# Fitting a minibinder to a Rhodobacterales tyrosine-protein phosphatase

The site on this Rhodobacterales tyrosine-protein phosphatase poses a mixed chemical problem. Positively charged arginines lie alongside aromatic and aliphatic side chains, so a small helical binder must cover oily surface while accommodating charged groups that are costly to take out of water.

Target sequence: MSLSFAQKVAAGLAVWTRRYDGKIDSPRGRWQGQFYADTVDHGLLRKRWTNEGQIAEGLYRSNHPNAATLAAWKARGIVEVISLRRARGAVHEFEAEACAALGLKLRNTALASRAAPKVQALLTLLDIFDTIELPALIHCKSGADRTGLAAAMWAIHVEGKSVAEAKRALGLRHLHFRASKTGVLDRFLEAYEARQAEGEISLRAWIETEYDPASL

Starting binder: GDRDREREKEELEEEVKAFFAKMMDDIESVDDDEDDDDNKEKRKKEKREIGKKWAKSAKELLEKMERAGANFEFILFFIFVVFSLMSQLFVDF

Predicted complex (target, then binder):
């Protein structure tokens, strides 16, 4: 491909623009943060396809929403937003600001989509599920893999469904793209299923006492 | 027929959406907080492997769009977005 120079320039601009991923409490910081959110964090792309859906009665899913999308969800009656992304940086700052202005409760527990989920993040998610106010919205960046895992965990933990039933929450309709091999998030659920076959154990107890991220 | 062509275009758009969702998540995953837990060289190798897979997949999908008669503006949009996403992977070249 003969785009080497142009790609080097674009990569350099991306590196430079990552400096804008910070506080939005000044006019300059706000402009910089918005530029970062729209470009390097792919906000313009995410506006085109929001990946919205329903996990359960009163529990909805989407990609990372902007302020206008959050306002629309508020008008639809949501009271709480759960982000599966980090609670830092410009996109978090904008989300926290919008949630505060709209009277929405915002909680975060960061999950990776390409690595085994960390124990504490999973336990935090279960704690959130135990205390959540519905109607609520849960999201990650794309609204696919990590949000699908959270939907499966809701089905198992809150609704008492089987792992097989919960896996359907990772379906193609929400852009959960799988290559020829089972992804790490699917392997997480399969490890729990295999353990249940050996004796009764709750999802929380398994995560607290037996689950080892290194084993996936 | 016109119905077959319209259905093919809808299926292709869904495939493009899935492709972009995957790329966005891959970039976030490899650009996570890189304090010191993971080896920097391991991260660079992962970025290269992901970039090679995405370049191949993007070329195949572009050829599929051209064969299906996707409009010129949609093809340009796809190329622009792929170029932008791929450039983020090449930061450490």
């Amino acid at each position: 491909m003969s785009l080497s120079f142009a790609q080097k320039v674009a990569a350099g601009l991306a590196v430079w623009t990552r400096r804008y991923d910070g506080k939005i409490d000044s006019p300059r910081g706000r402009w910089q943060g918005q530029f970062y959110a729209d470009t390097v964090d792919h906000g313009l792309l995410r506006k085109r396809w929001t990946n919205e859906g329903q996990i359960a009665e009163g529990l909805y899913r989407s990609n990372h929403p902007n302020a206008a999308t959050l306002a629309a969800w508020k008008a639809r009656g949501i009271v709480e937003v759960i982000s599966l992304r980090r609670a830092r940086g410009a996109v978090h700052e904008f989300e926290a600001e919008a949630c505060a202005a709209l009277g929405l409760k915002l909680r975060n527990t960061a999950l990776a989509s390409r690595a085994a989920p960390k124990v504490q993040a999973l336990l935090t998610l279960l704690d959130i599920f135990d205390t959540i106010e519905l109607p609520a919205l849960i999201h990650c960046k794309s609204g696919a893999d990590r949000t699908g895992l959270a939907a499966a965990m809701w089905a198992i933990h809150v609704e008492g469904k089987s792992v097989a039933e919960a896996k359907r929450a990772l379906g193609l309709r929400h852009l959960h793209f799988r290559a020829s091999k089972t992804g790490v998030l699917d392997r997480f659920l399969e490890a729990y299923e295999a353990r249940q076959a050996e004796g009764e154990i709750s999802l929380r107890a398994w995560i607290e006492t037996e689950y080892d991220p290194a084993s996936l | 027929g016109d119905r077959d062509r319209e259905r093919e275009k809808e299926e292709l758009e869904e495939e493009v959406k899935a492709f972009f969702a995957k790329m966005m998540d891959d970039i976030e995953s490899v650009d996570d907080d890189e304090d010191d837990d993971d080896n920097k060289e391991k991260r660079k190798k992962e970025k290269r492997e992901i970039g090679k897979k995405w370049a191949k997949s993007a070329k195949e999908l572009l050829e599929k769009m051209e064969r299906a008669g996707a409009n010129f503006e949609f093809i340009l949009f796809f190329i622009f977005v792929v170029f932008s996403l791929m450039s983020q992977l090449f930061v450490d070249f």

Each step makes one or more replacements in the working design, the best binder so far, and is compared with it. All structures and outcomes here come from computation, and none has been measured in an experiment.

## The hydrophobic face and its polar neighbours

Does Q88→H, in the binder's third helix, reduce binding? Yes, it is predicted to. Glutamine lies against target V40 and H42, hydrogen bonding to the V40 backbone and to H42. With histidine, the binder cannot be placed reliably. The rigid ring probably cannot reproduce the reach and bonding geometry of the amide.

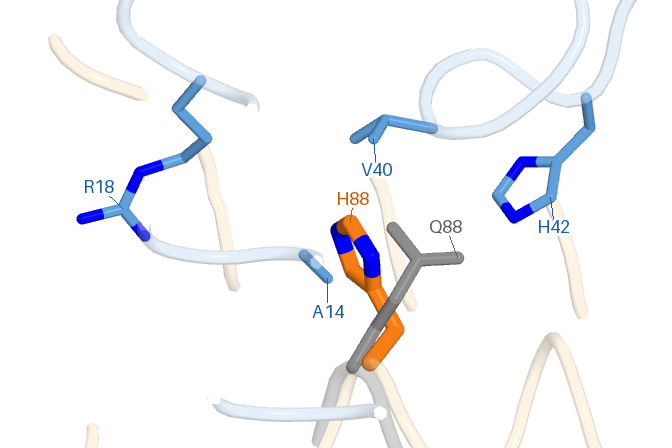
Binder Q88→H near target A14, R18, V40 and H42, with the old side chain gray, the new one orange and target residues blue. These views use one predicted model apiece and draw its polar contacts as dashes; only those that persist from model to model count as bonds in the text.

Do A21→M and M24→F, together in the first helix, affect binding? They seem to: predicted binding weakens. Binder A21 only grazes target S142 and L175, while M24 nestles among target H42, L45, R46 and K141. The variant has no dependable pose. Added bulk may crowd this region, but neither replacement can be blamed alone.

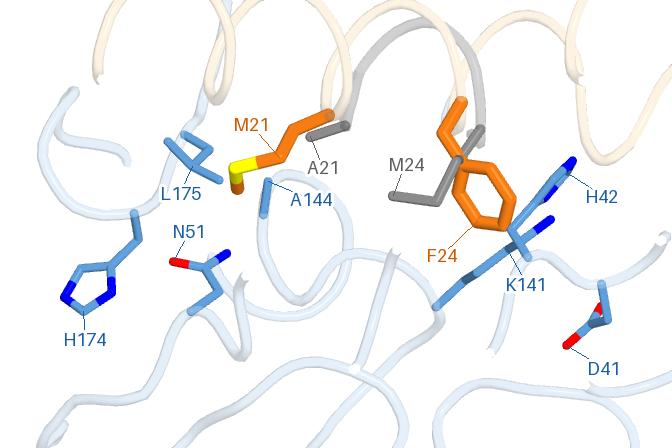
Binder A21→M and M24→F, overlaid on the earlier pose, near target H42, K141, A144 and L175.

Will F83→V, in the third helix, let the binder engage more strongly? No, less strongly, by prediction. Phenylalanine rests on target A6 and Q7, and with valine the binder's placement becomes uncertain. A short, branched side chain may fail to reach that surface.

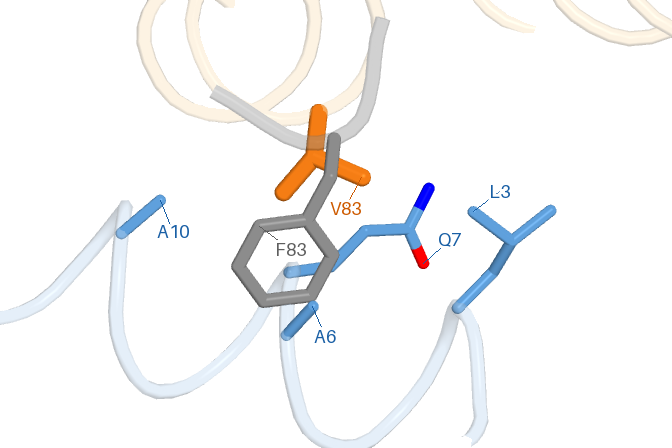
Binder F83→V beside target L3, A6, Q7 and A10.

If F20→N and D25→G in the first helix were the only differences, would binding remain the same? No, it is predicted to fall sharply. Binder F20 covers target L45 and W49. Binder D25, though near the like charge of target D145, hydrogen bonds to target S142 and forms a salt bridge with R146. No trustworthy pose emerges afterwards. The lost ring, the lost charge or glycine's tendency to loosen helices could each contribute.

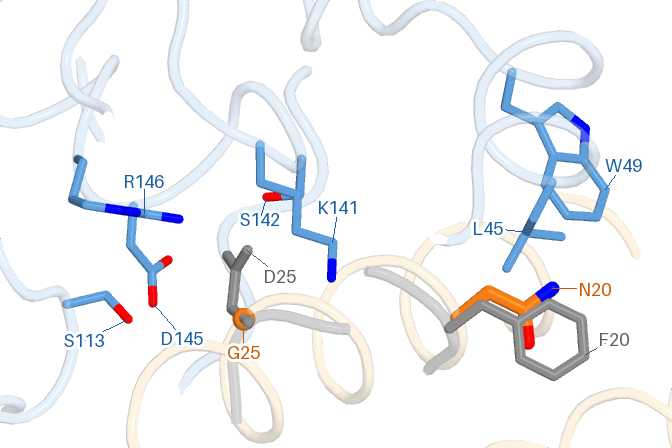
Binder F20→N and D25→G, overlaid on the earlier pose, near target L45, W49, S142 and R146.

Does E13→Q, in the first helix, reduce binding? Yes, computed binding drops. Glutamate only brushes target R48 and W49, yet its neutral counterpart leaves the pose unresolved. Such light contact does not explain the loss, although longer-range attraction to the arginine might.

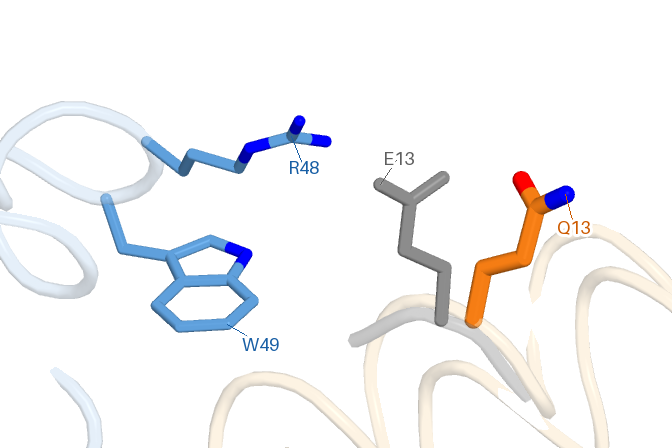
Binder E13→Q beside target R48 and W49.

Does S87→L, in the third helix, affect binding? It doesn't appear to in the prediction. Serine and leucine both sit against target A10, while binder I27 loses its contact with target H42. The extra hydrocarbon brings no net benefit, and the starting binder remains the working design.

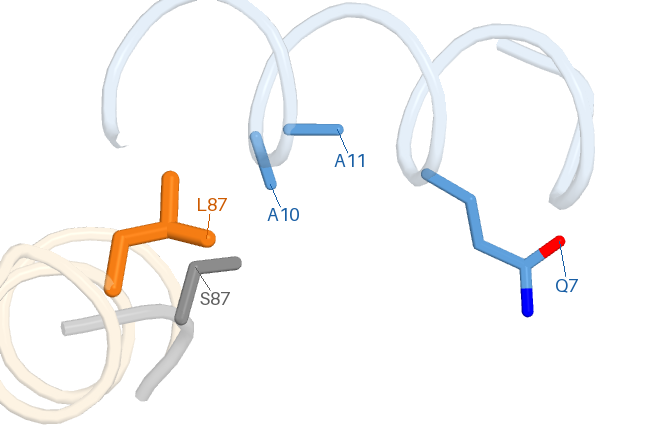
Binder S87→L beside target Q7, A10 and A11.

## The arginine cluster and nearby packing

Will D32→N, in the first helix, let the binder engage more strongly? Yes, far more strongly, according to the prediction. Aspartate hardly meets target R86, whereas asparagine lies against it and makes a hydrogen bond. Binder S87 also gains contact with target Q7. A neutral amide apparently fits here better than an acid, even beside an arginine. N32 joins the working design.

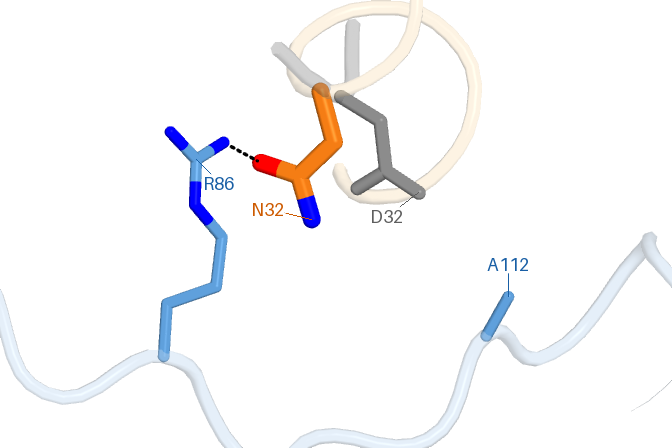
Binder D32→N beside target R86 and A112.

If I50→Y in the second helix and F77→Y in the third were the only differences, would binding remain the same? No, it is expected to decrease. Binder I50 leans on target R114, which tyrosine only skims, while either ring at binder position 77 contacts target R48 and W49. Among other shifts, binder E46 loses its salt bridge to target R114, and binder S57 leaves target F177. This suggests a disturbed second helix, though neither replacement is tested alone.

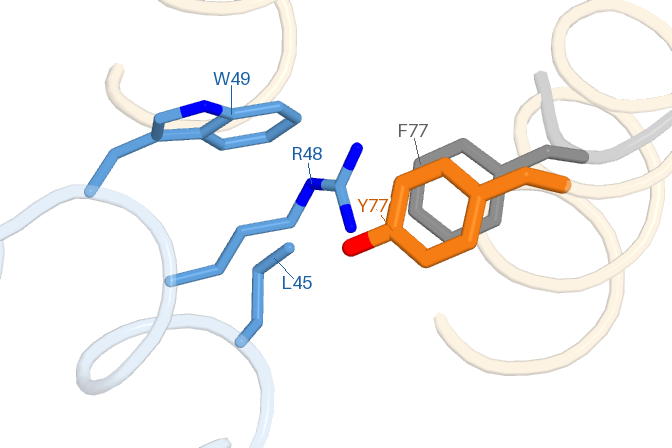
Binder F77→Y beside target L45, R48 and W49.

Does E28→R, in the first helix, reduce binding? Yes, the predicted loss is large. Glutamate forms salt bridges with target R85 and R146 and lies along K141. Arginine leaves the binder without a reliable placement, most likely because it brings positive charge into an already positive pocket.

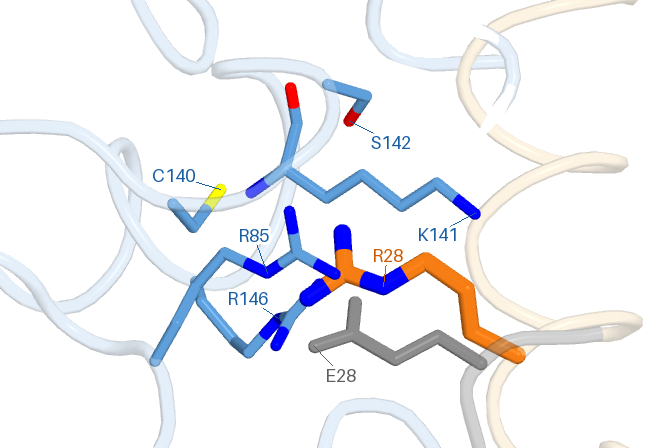
Binder E28→R, overlaid on the earlier pose, near target R85, K141 and R146.

Does A21→L, in the first helix, affect binding? It seems to: modelled binding weakens greatly. Alanine lightly touches target S142 and A144. Leucine presses on S142, while binder M24 loses target K141 and binder S87 loses target Q7. New salt bridges from binder E34 to target R86 and R88 do not compensate. There is probably room only for a small side chain, which also fits the earlier step involving methionine here.

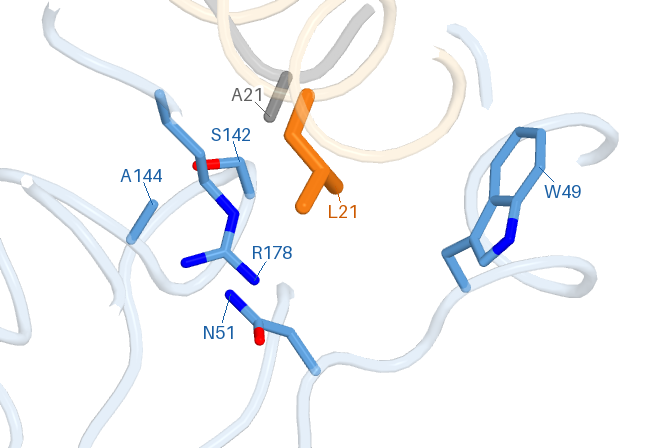
Binder A21→L near target W49, N51, S142, A144 and R178.

## The rim of the interface

Will D31→Q, in the first helix, let the binder engage more strongly? Yes, stronger binding is predicted. Aspartate's salt bridge with target R18 gives way to glutamine packing on that residue, and the binder shifts. Binder D35 now pairs with target R18, binder D36 pairs with target R86, and binder V81 meets target L45, although binder A18 leaves target F177. The benefit may come from this wider rearrangement. Q31 is carried forward.

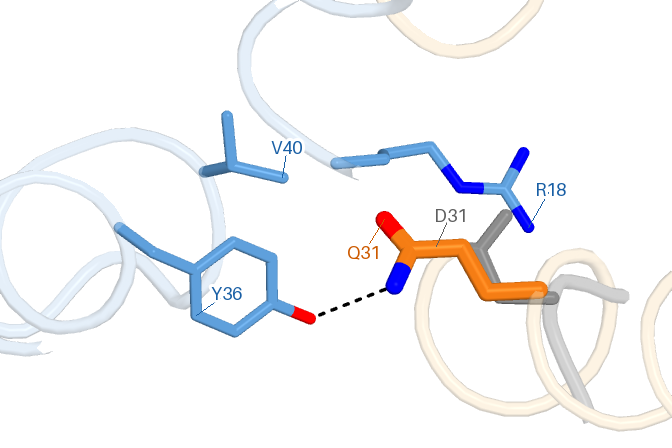
Binder D31→Q beside target R18, Y36 and V40.

If F19→T in the first helix were the only difference, would binding remain the same? Yes, about the same, as computed. Neither side chain touches the target consistently. Binder V91 gains contact with target A11 and V15, while binder V81 and F90 lose target L45 and Q7 respectively, perhaps an even trade. The working design keeps F19.

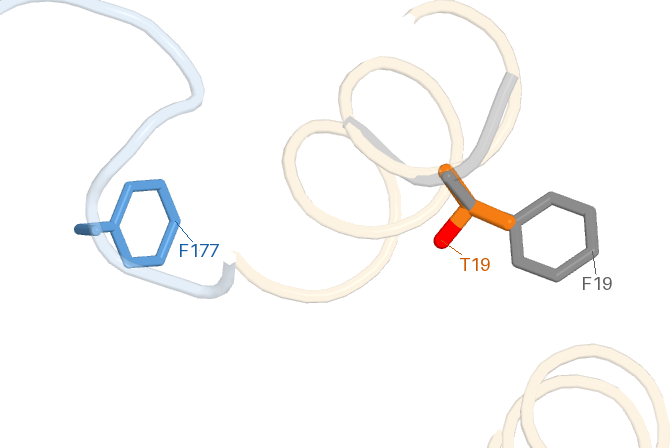
Binder F19→T near target F177.

Do D35→E in the first helix and S57→D in the second reduce binding? No, they are predicted to increase it. Binder position 35 exchanges its salt bridge with target R18 for bridges to R86 and R88, despite approaching the negative target D21. Where serine grazes target F177, aspartate rests on the ring and pairs with target R178.

The pose shifts too, bringing binder E15 to target R178 and binder E14 to target L172, while binder F20 and V81 leave target L45. Better matching of acids to arginines is a plausible reason, but the credit cannot be divided. Both replacements enter the working design.

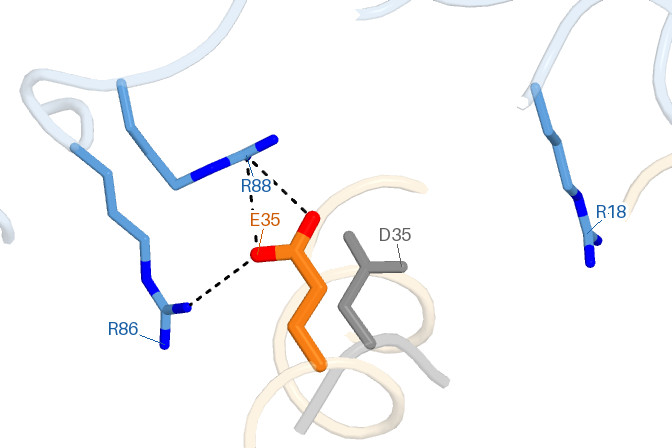
Binder D35→E among target R18, R86 and R88.

Does V91→F, in the loop after the third helix, affect binding? Not appreciably, in the prediction. Valine touches target A11 and V15, and phenylalanine touches A10 and A11. The ring seems merely to swap one small hydrophobic patch for another, and V91 stays.

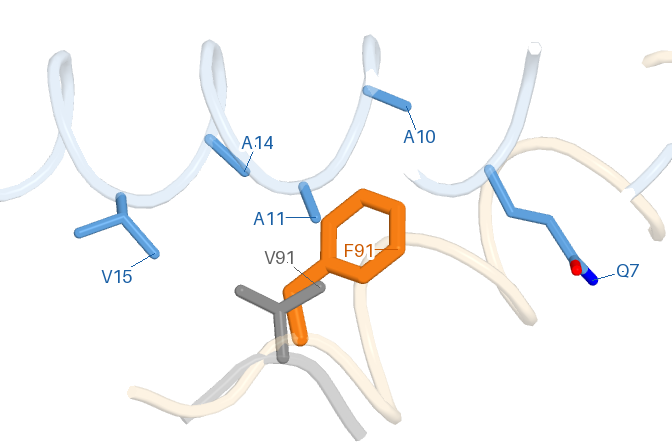
Binder V91→F near target A10, A11 and V15.

Will S84→A, in the third helix, let the binder engage more strongly? No, it is expected to engage about as strongly. Neither residue keeps a lasting contact with the target, so the hydroxyl appears to matter little. The working design retains S84.

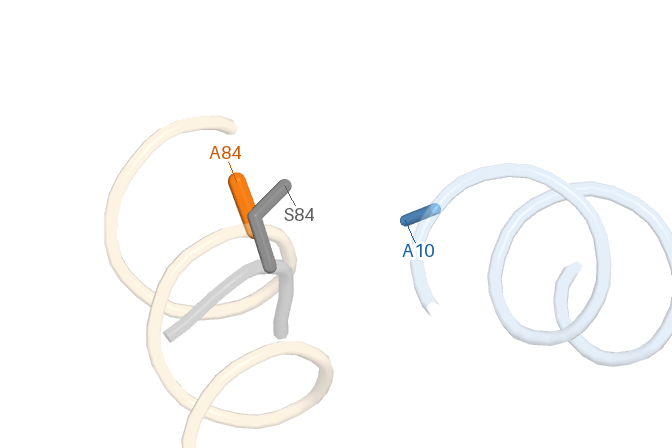
Binder S84→A near target A10.

## The whole interface

The best design overall carries D31→Q, D32→N, D35→E and S57→D. Its interface is modelled with confidence, and its predicted binding is far better than the starting binder's.

Final binder: GDRDREREKEELEEEVKAFFAKMMDDIESVQNDEEDDDNKEKRKKEKREIGKKWAKDAKELLEKMERAGANFEFILFFIFVVFSLMSQLFVDF

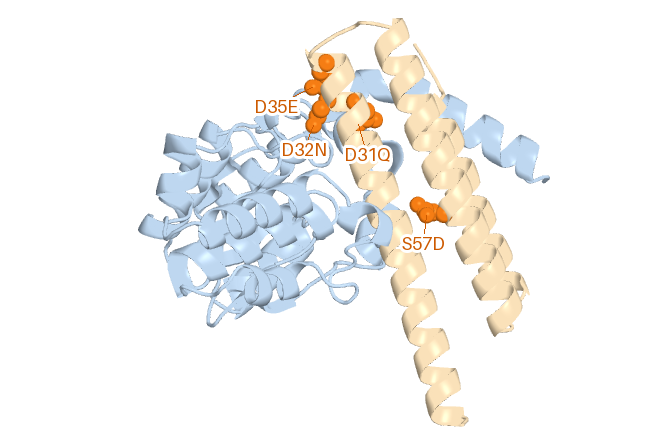
The final complex, with the target pale blue, the binder pale orange and side chains that differ from the start as orange spheres.

What does this target want from a binder? The predictions favor acids placed where they can reach its arginines: binder D25 and E28 at target R146, E28 also at target R85, and binder D26 at target R114. Binder E35 and D57, favored as a pair, extend this pattern to target R86, R88 and R178. Negative charge is not preferred everywhere, since neutral amides fare better than aspartate at binder positions 31 and 32.

The favored design also keeps close packing, with binder F20 on target W49, a flexible M24 among target H42, L45 and K141, and a large F83 on target Q7. Binder Q88 supplies an amide for hydrogen bonds to target V40 and H42, while binder positions 19, 84, 87 and 91 tolerate the replacements tried. On the binder, the predictions argue most strongly against bulk at 21, positive charge at 28 and removing F20 and D25 together. They also disfavor neutralizing E13, shrinking F83 or putting histidine at 88.